Student: What is the target, and how does the starting design sit on it?

The target is an archaeal DUF35 domain-containing protein: MGEVSRFWRESVHRYRLMGNQCGNCKRIFFPPRDVCPICHRESIGKMKEFTLSGNGTIESFSVVHDVPPAFTRQRPYIIAIIRLDDGPSVTGQIVDSDPGEVEMGKRVTSVFRRVAQEGESGIIEYGYKFVLA

The starting design is a 68-residue minibinder: MSKKEKREKALPILRLHAMMMQPGYSVSSISSEEFINAYNAYKELGYDLDLNQFPKAFARLKKKYLGQ

Tutor: Every structure and outcome here is computed, and none rests on a binding measurement. The binder's first helix lies across the target's strands, with Leu14 against target Phe61, Ser62, Ile79 and Ala80. A binder loop carrying Tyr47 to Gln53 reaches target Glu59, Ser89, Thr91 and Arg33. Each variant is compared with the parent sequence, meaning the best design so far.

Student: What happens with isoleucine in place of Asp50, in that loop?

Tutor: It is predicted to be damaging. Asp50 forms a salt bridge with target Arg33, which isoleucine cannot make. The variant has no reliable pose, so its new contacts are unknown.

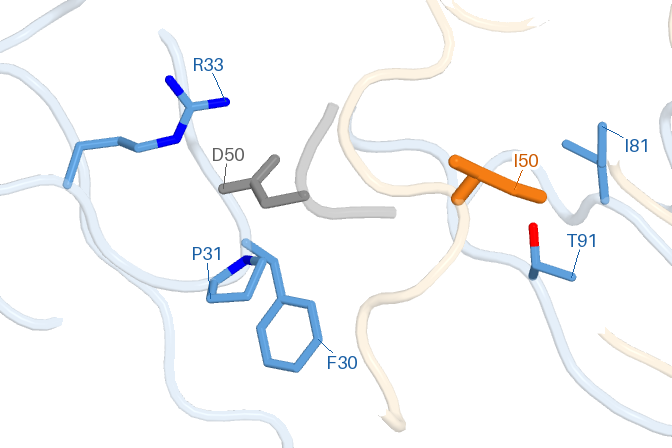
Isoleucine (orange) in place of Asp50 (gray), with the variant overlaid on the parent's pose near target Phe30, Pro31 and Arg33 (blue). Here and below, any dashes link polar atoms that lie close in one sampled model; the description keeps to bonds found in a majority of the models.

Student: And serine in place of Arg7, in the first helix?

Tutor: That is predicted to be tolerated, with no real gain. Arg7 rests against target Ser60, Phe61 and Met104 and hydrogen-bonds to the Phe61 backbone. Serine keeps only Met104 and the binder shifts, so the long side chain seems dispensable here. The parent stays.

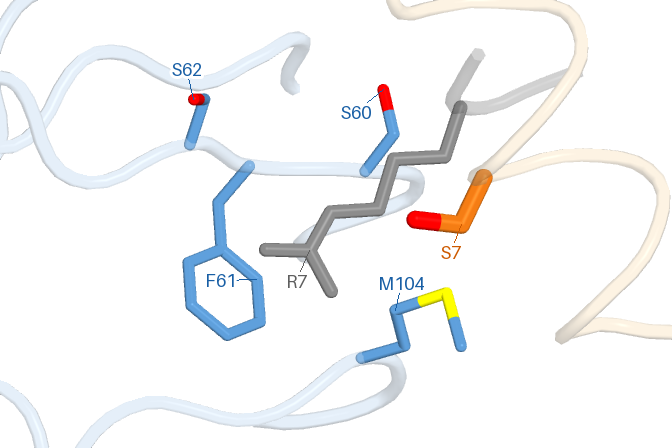
Serine in place of Arg7, beside target Ser60, Phe61 and Met104.

Student: What about lysine in place of Ala18, further along that helix?

Tutor: The model makes this variant less likely to bind. Ala18 touches target Tyr77, whereas with lysine no dependable pose emerges. A charge may be unwelcome beside that aromatic ring.

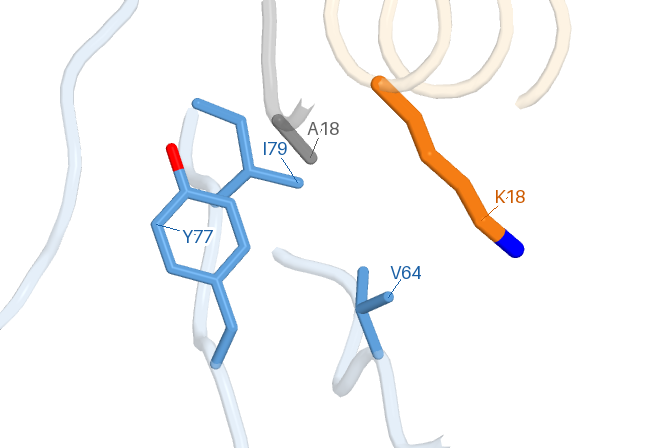
Lysine in place of Ala18, near target Val64, Tyr77 and Ile79.

Student: How does glutamine in place of Asp50 fare?

Tutor: The prediction is essentially unchanged, so the parent is retained. The salt bridge gives way to simple packing against target Arg33, the pose moves, and binder Leu51 leaves target Ser89. A neutral polar residue apparently serves, so losing the charge cannot alone explain the isoleucine result.

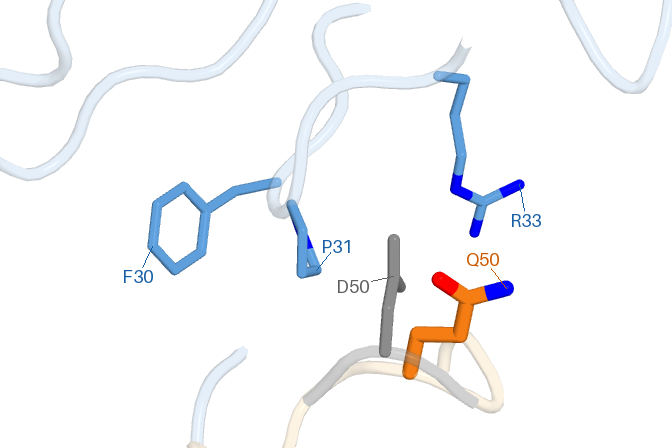
Glutamine in place of Asp50, near target Phe30, Pro31 and Arg33.

Student: And serine in place of Leu51, next door?

Tutor: This is predicted to be strongly advantageous. Leu51 lies against target Ser89 and Val90, with a backbone hydrogen bond to Thr91. Serine instead hydrogen-bonds to target Arg33 and the backbone of Phe30, while binder Asp50 loses its salt bridge. A small hydroxyl group probably fits these polar partners better. This variant becomes the parent sequence.

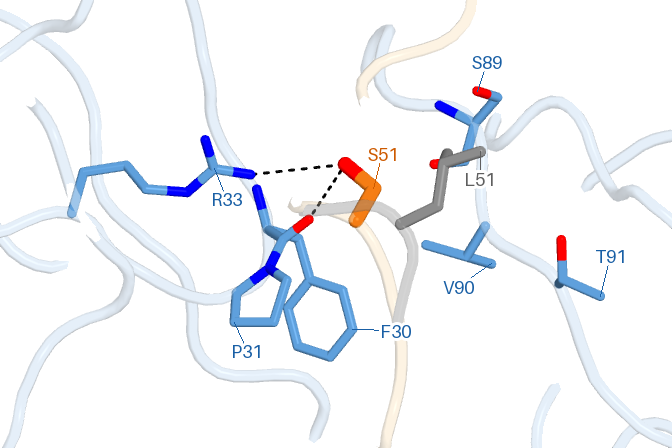
Serine in place of Leu51, among target Phe30, Arg33, Ser89, Val90 and Thr91.

Student: What does leucine in place of Ala18 do?

Tutor: By the model, binding becomes much more likely. Alanine reaches only target Tyr77, but leucine also meets Val64 and Phe71, plausibly filling a hydrophobic patch. The binder resettles, bringing its Lys6, Met20 and Met21 against target Met104, Ile123 and Ile124, respectively. The parent now carries both Ser51 and Leu18.

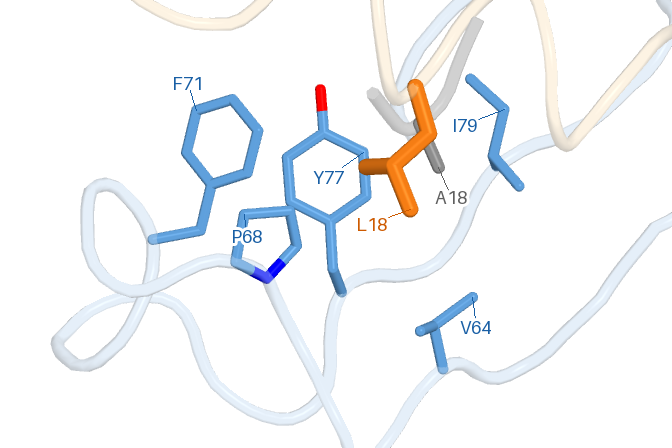
Leucine in place of Ala18, with target Val64, Phe71 and Tyr77.

Student: What of tryptophan in place of Phe54, in the loop?

Tutor: It is predicted to be severely damaging. Phe54 nestles against target Ile123 and Ile124. The larger ring may not fit there, though without a trustworthy pose for the variant, that remains a guess.

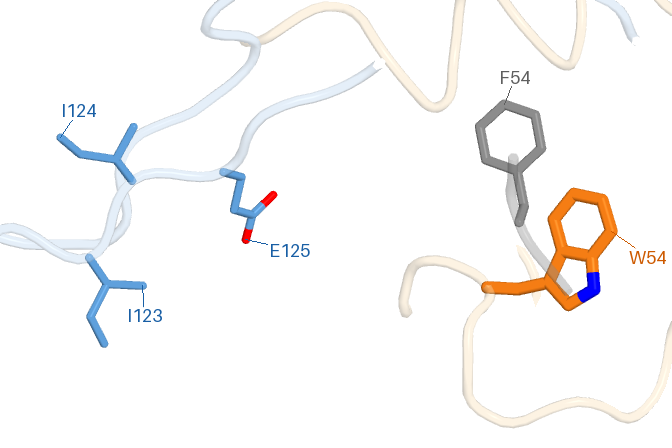
Tryptophan in place of Phe54, near target Ile123, Ile124 and Glu125.

Student: And arginine in place of Tyr47, also in the loop?

Tutor: That variant is far less likely to bind, by the model. Tyr47 hydrogen-bonds to target Glu59 and lies against it, Ile81 and Ser89. Arginine keeps Ile81 and makes a salt bridge with Glu59 and a hydrogen bond to Ser60. However, the pose shifts, and binder Arg7, Leu14 and His17 lose some packing. The charge pair seems a poor exchange for the ring.

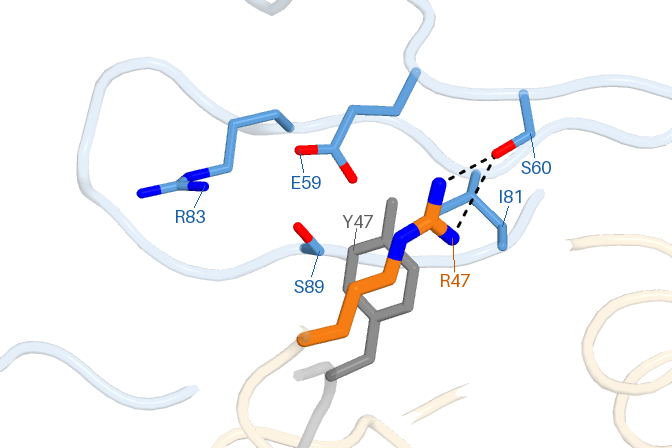
Arginine in place of Tyr47, beside target Glu59, Ser60, Ile81 and Ser89.

Student: How about aspartate in place of Lys56, in the third helix?

Tutor: Heavy damage is predicted. Lys56 lies along target Glu125 and hydrogen-bonds to it through its own backbone. Aspartate holds no lasting contact, perhaps because the two negative charges repel. Binder Met20 and Met21 also come away from target Ile123 and Ile124.

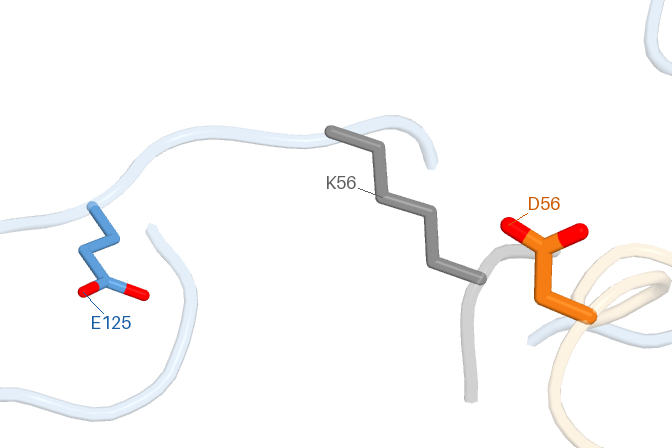
Aspartate in place of Lys56, near target Glu125.

Student: What happens with isoleucine in place of Ser51?

Tutor: Predicted binding becomes much less likely. In the current parent, Ser51 hydrogen-bonds to the backbones of target Phe30 and Ser89. Isoleucine has no hydroxyl and only grazes Arg33, while the binder moves and both methionine contacts with Ile123 and Ile124 disappear. Together with the leucine comparison, this suggests that the position suits a small polar residue.

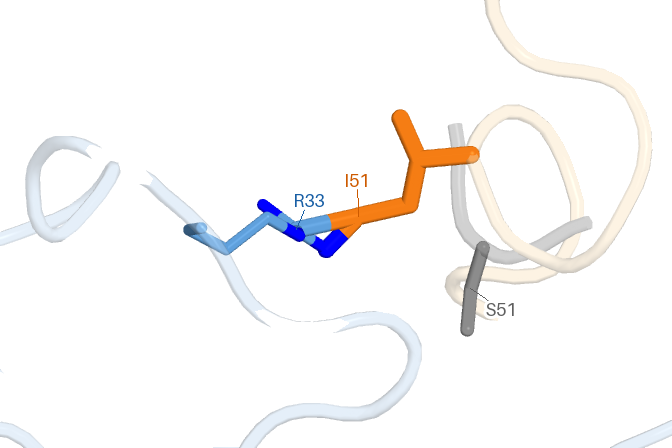
Isoleucine in place of Ser51, with the parent overlaid on the new pose beside target Arg33.

Student: And glutamine in place of His17, in the first helix?

Tutor: The model predicts this to be very damaging. His17 contacts target Ile79 and Thr91, but glutamine keeps only Thr91. Binder Gln53 gains hydrogen bonds, yet Met20, Met21 and Tyr47 lose packing. The flat ring may cover Ile79 better than a flexible amide can.

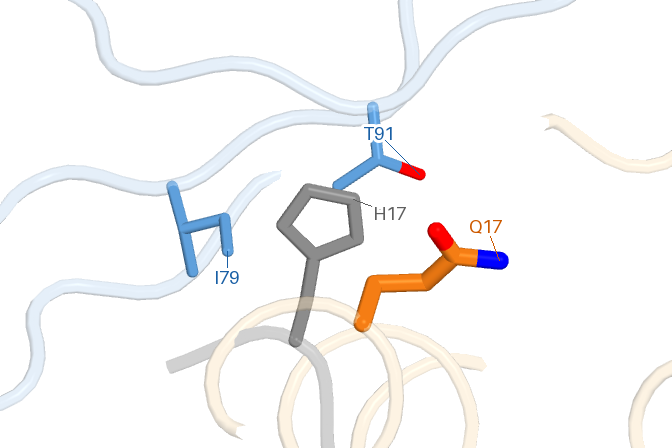
Glutamine in place of His17, with target Ile79 and Thr91.

Student: What about leucine in place of Asp50?

Tutor: It is far less likely to bind in the model. Asp50 now hydrogen-bonds to target Arg33 through its backbone, and leucine preserves that bond while adding contact with Pro37. These local contacts don't explain the drop. Elsewhere, binder Gln53 loses its bonds to the backbones of target Glu125 and Tyr126, and Met20 leaves Ile123, so a hydrophobic residue here may unsettle the loop.

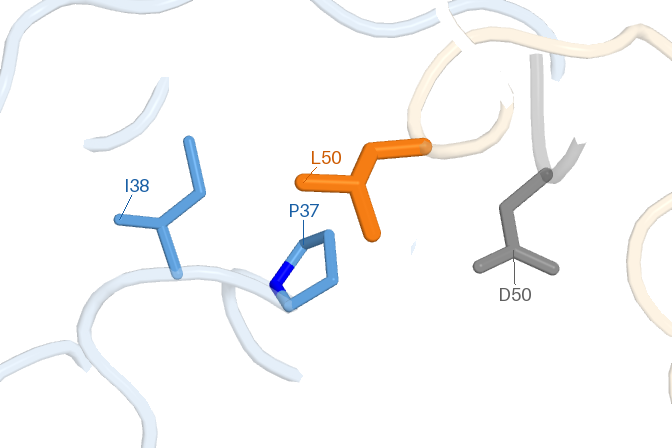
Leucine in place of Asp50, with the parent overlaid on the new pose near target Pro37 and Ile38.

Student: How does arginine in place of Leu18 fare?

Tutor: The substitution is predicted to be highly damaging. Of leucine's partners on the target, Val64, Phe71 and Tyr77, arginine retains only Val64. Binder Met21 also trades target Ile124 for Gln93. As with lysine, a charged side chain seems ill suited to this hydrophobic patch.

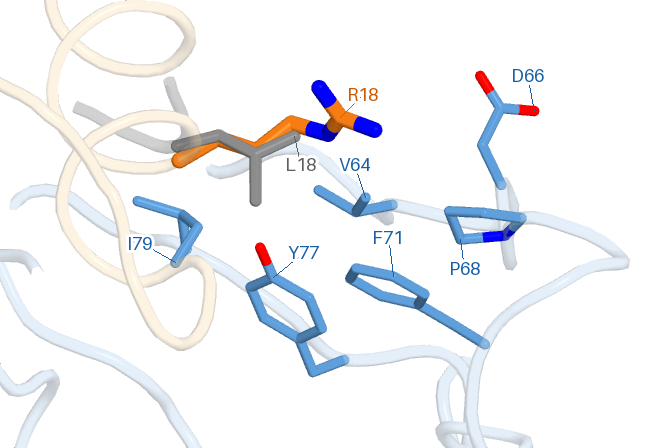
Arginine in place of Leu18, near target Val64, Phe71 and Tyr77.

Student: And leucine in place of Asp48, in the loop?

Tutor: By the model, the chance of binding falls sharply. Asp48 forms a salt bridge with target Arg33, whereas leucine settles against Phe29 and Pro37. Binder Asp50 takes over the bridge, but Met20, Met21 and Gln53 lose contacts along target Ile123 to Glu125. Pairing Arg33 from position 48 may help hold the binder in register.

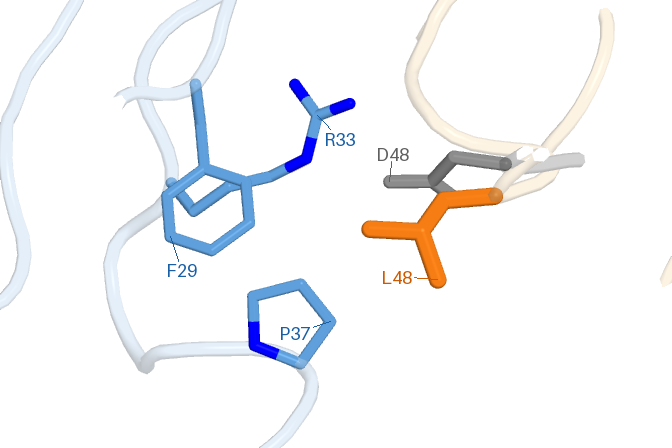
Leucine in place of Asp48, among target Phe29, Arg33 and Pro37.

Student: What does phenylalanine in place of Tyr25 do, in the loop after the first helix?

Tutor: It is predicted to be damaging. Tyr25 only brushes target Ile123. Phenylalanine packs against it, but binder Met20 and Ala57 lose that same residue, and His17 loses target Ile79. The ring may displace its neighbours, though the contacts don't show why removing a hydroxyl would cause this.

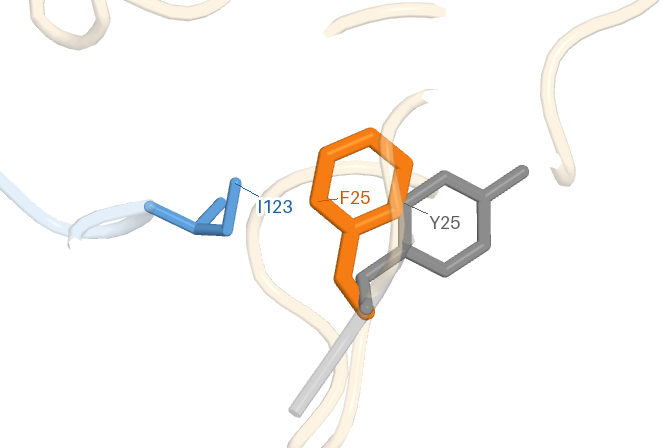
Phenylalanine in place of Tyr25, beside target Ile123.

Student: And valine in place of Leu14, in the first helix?

Tutor: Binding is much less likely, according to the model. Leu14 spans target Phe61, Ser62, Ile79, Ala80 and Ile81, while the shorter valine reaches only Ser62 and Ile79. The pose shifts, and although binder Met21 and Tyr25 find new partners, Lys6, Ile13 and Met20 lose packing. Leucine's reach probably matters, and valine is also less comfortable in a helix.

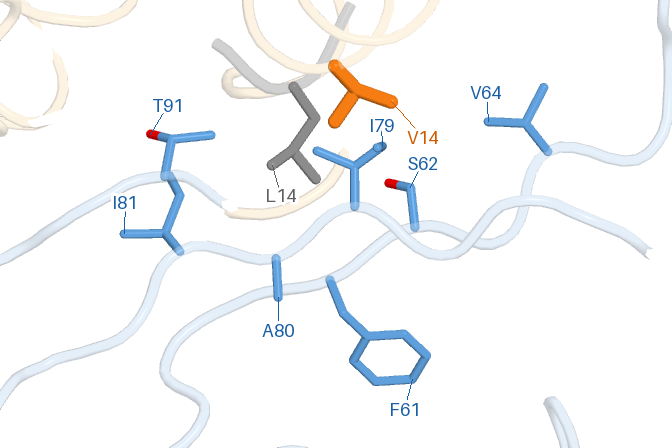
Valine in place of Leu14, with target Phe61, Ser62, Ile79, Ala80 and Ile81.

Student: Which design comes out best overall?

Tutor: The one with serine in place of Leu51 and leucine in place of Ala18. It is predicted to be far more likely to bind than the start, and its interface is modelled with confidence.

Its sequence is: MSKKEKREKALPILRLHLMMMQPGYSVSSISSEEFINAYNAYKELGYDLDSNQFPKAFARLKKKYLGQ

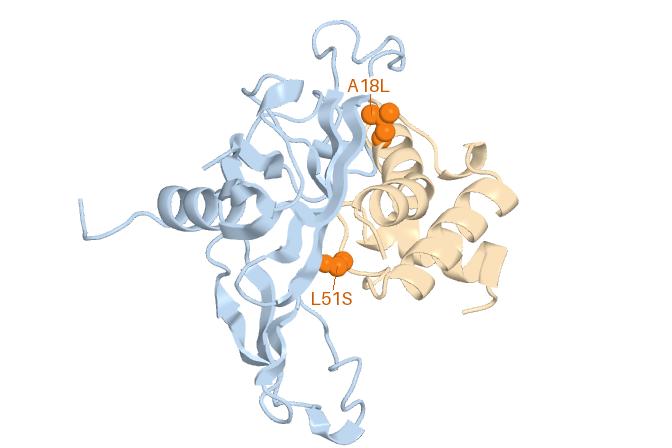
The final complex, with the target pale blue, the binder pale orange and the substituted side chains as orange spheres.

Student: So what does this target want from a binder?

Tutor: In the first helix, the predictions favor leucine at 14 against the target's strands, histidine at 17 over target Ile79, and leucine at 18 against target Val64, Phe71 and Tyr77. In the loop, they favor tyrosine at 47, aspartate at 48 facing target Arg33, a polar residue at 50, and serine at 51 to bond with the target's backbone. Binder Phe54 and Lys56 suit target Ile123 to Glu125, a stretch where many weaker variants lose contact through binder Met20 and Met21.

The predictions argue against positive charge at 18, negative charge at 56, and bulky aliphatic residues at 48, 50 or 51. They also disfavor shortening Leu14, enlarging Phe54, removing the hydroxyl of Tyr25, or giving up the rings at 17 and 47, even for a new salt bridge at the latter.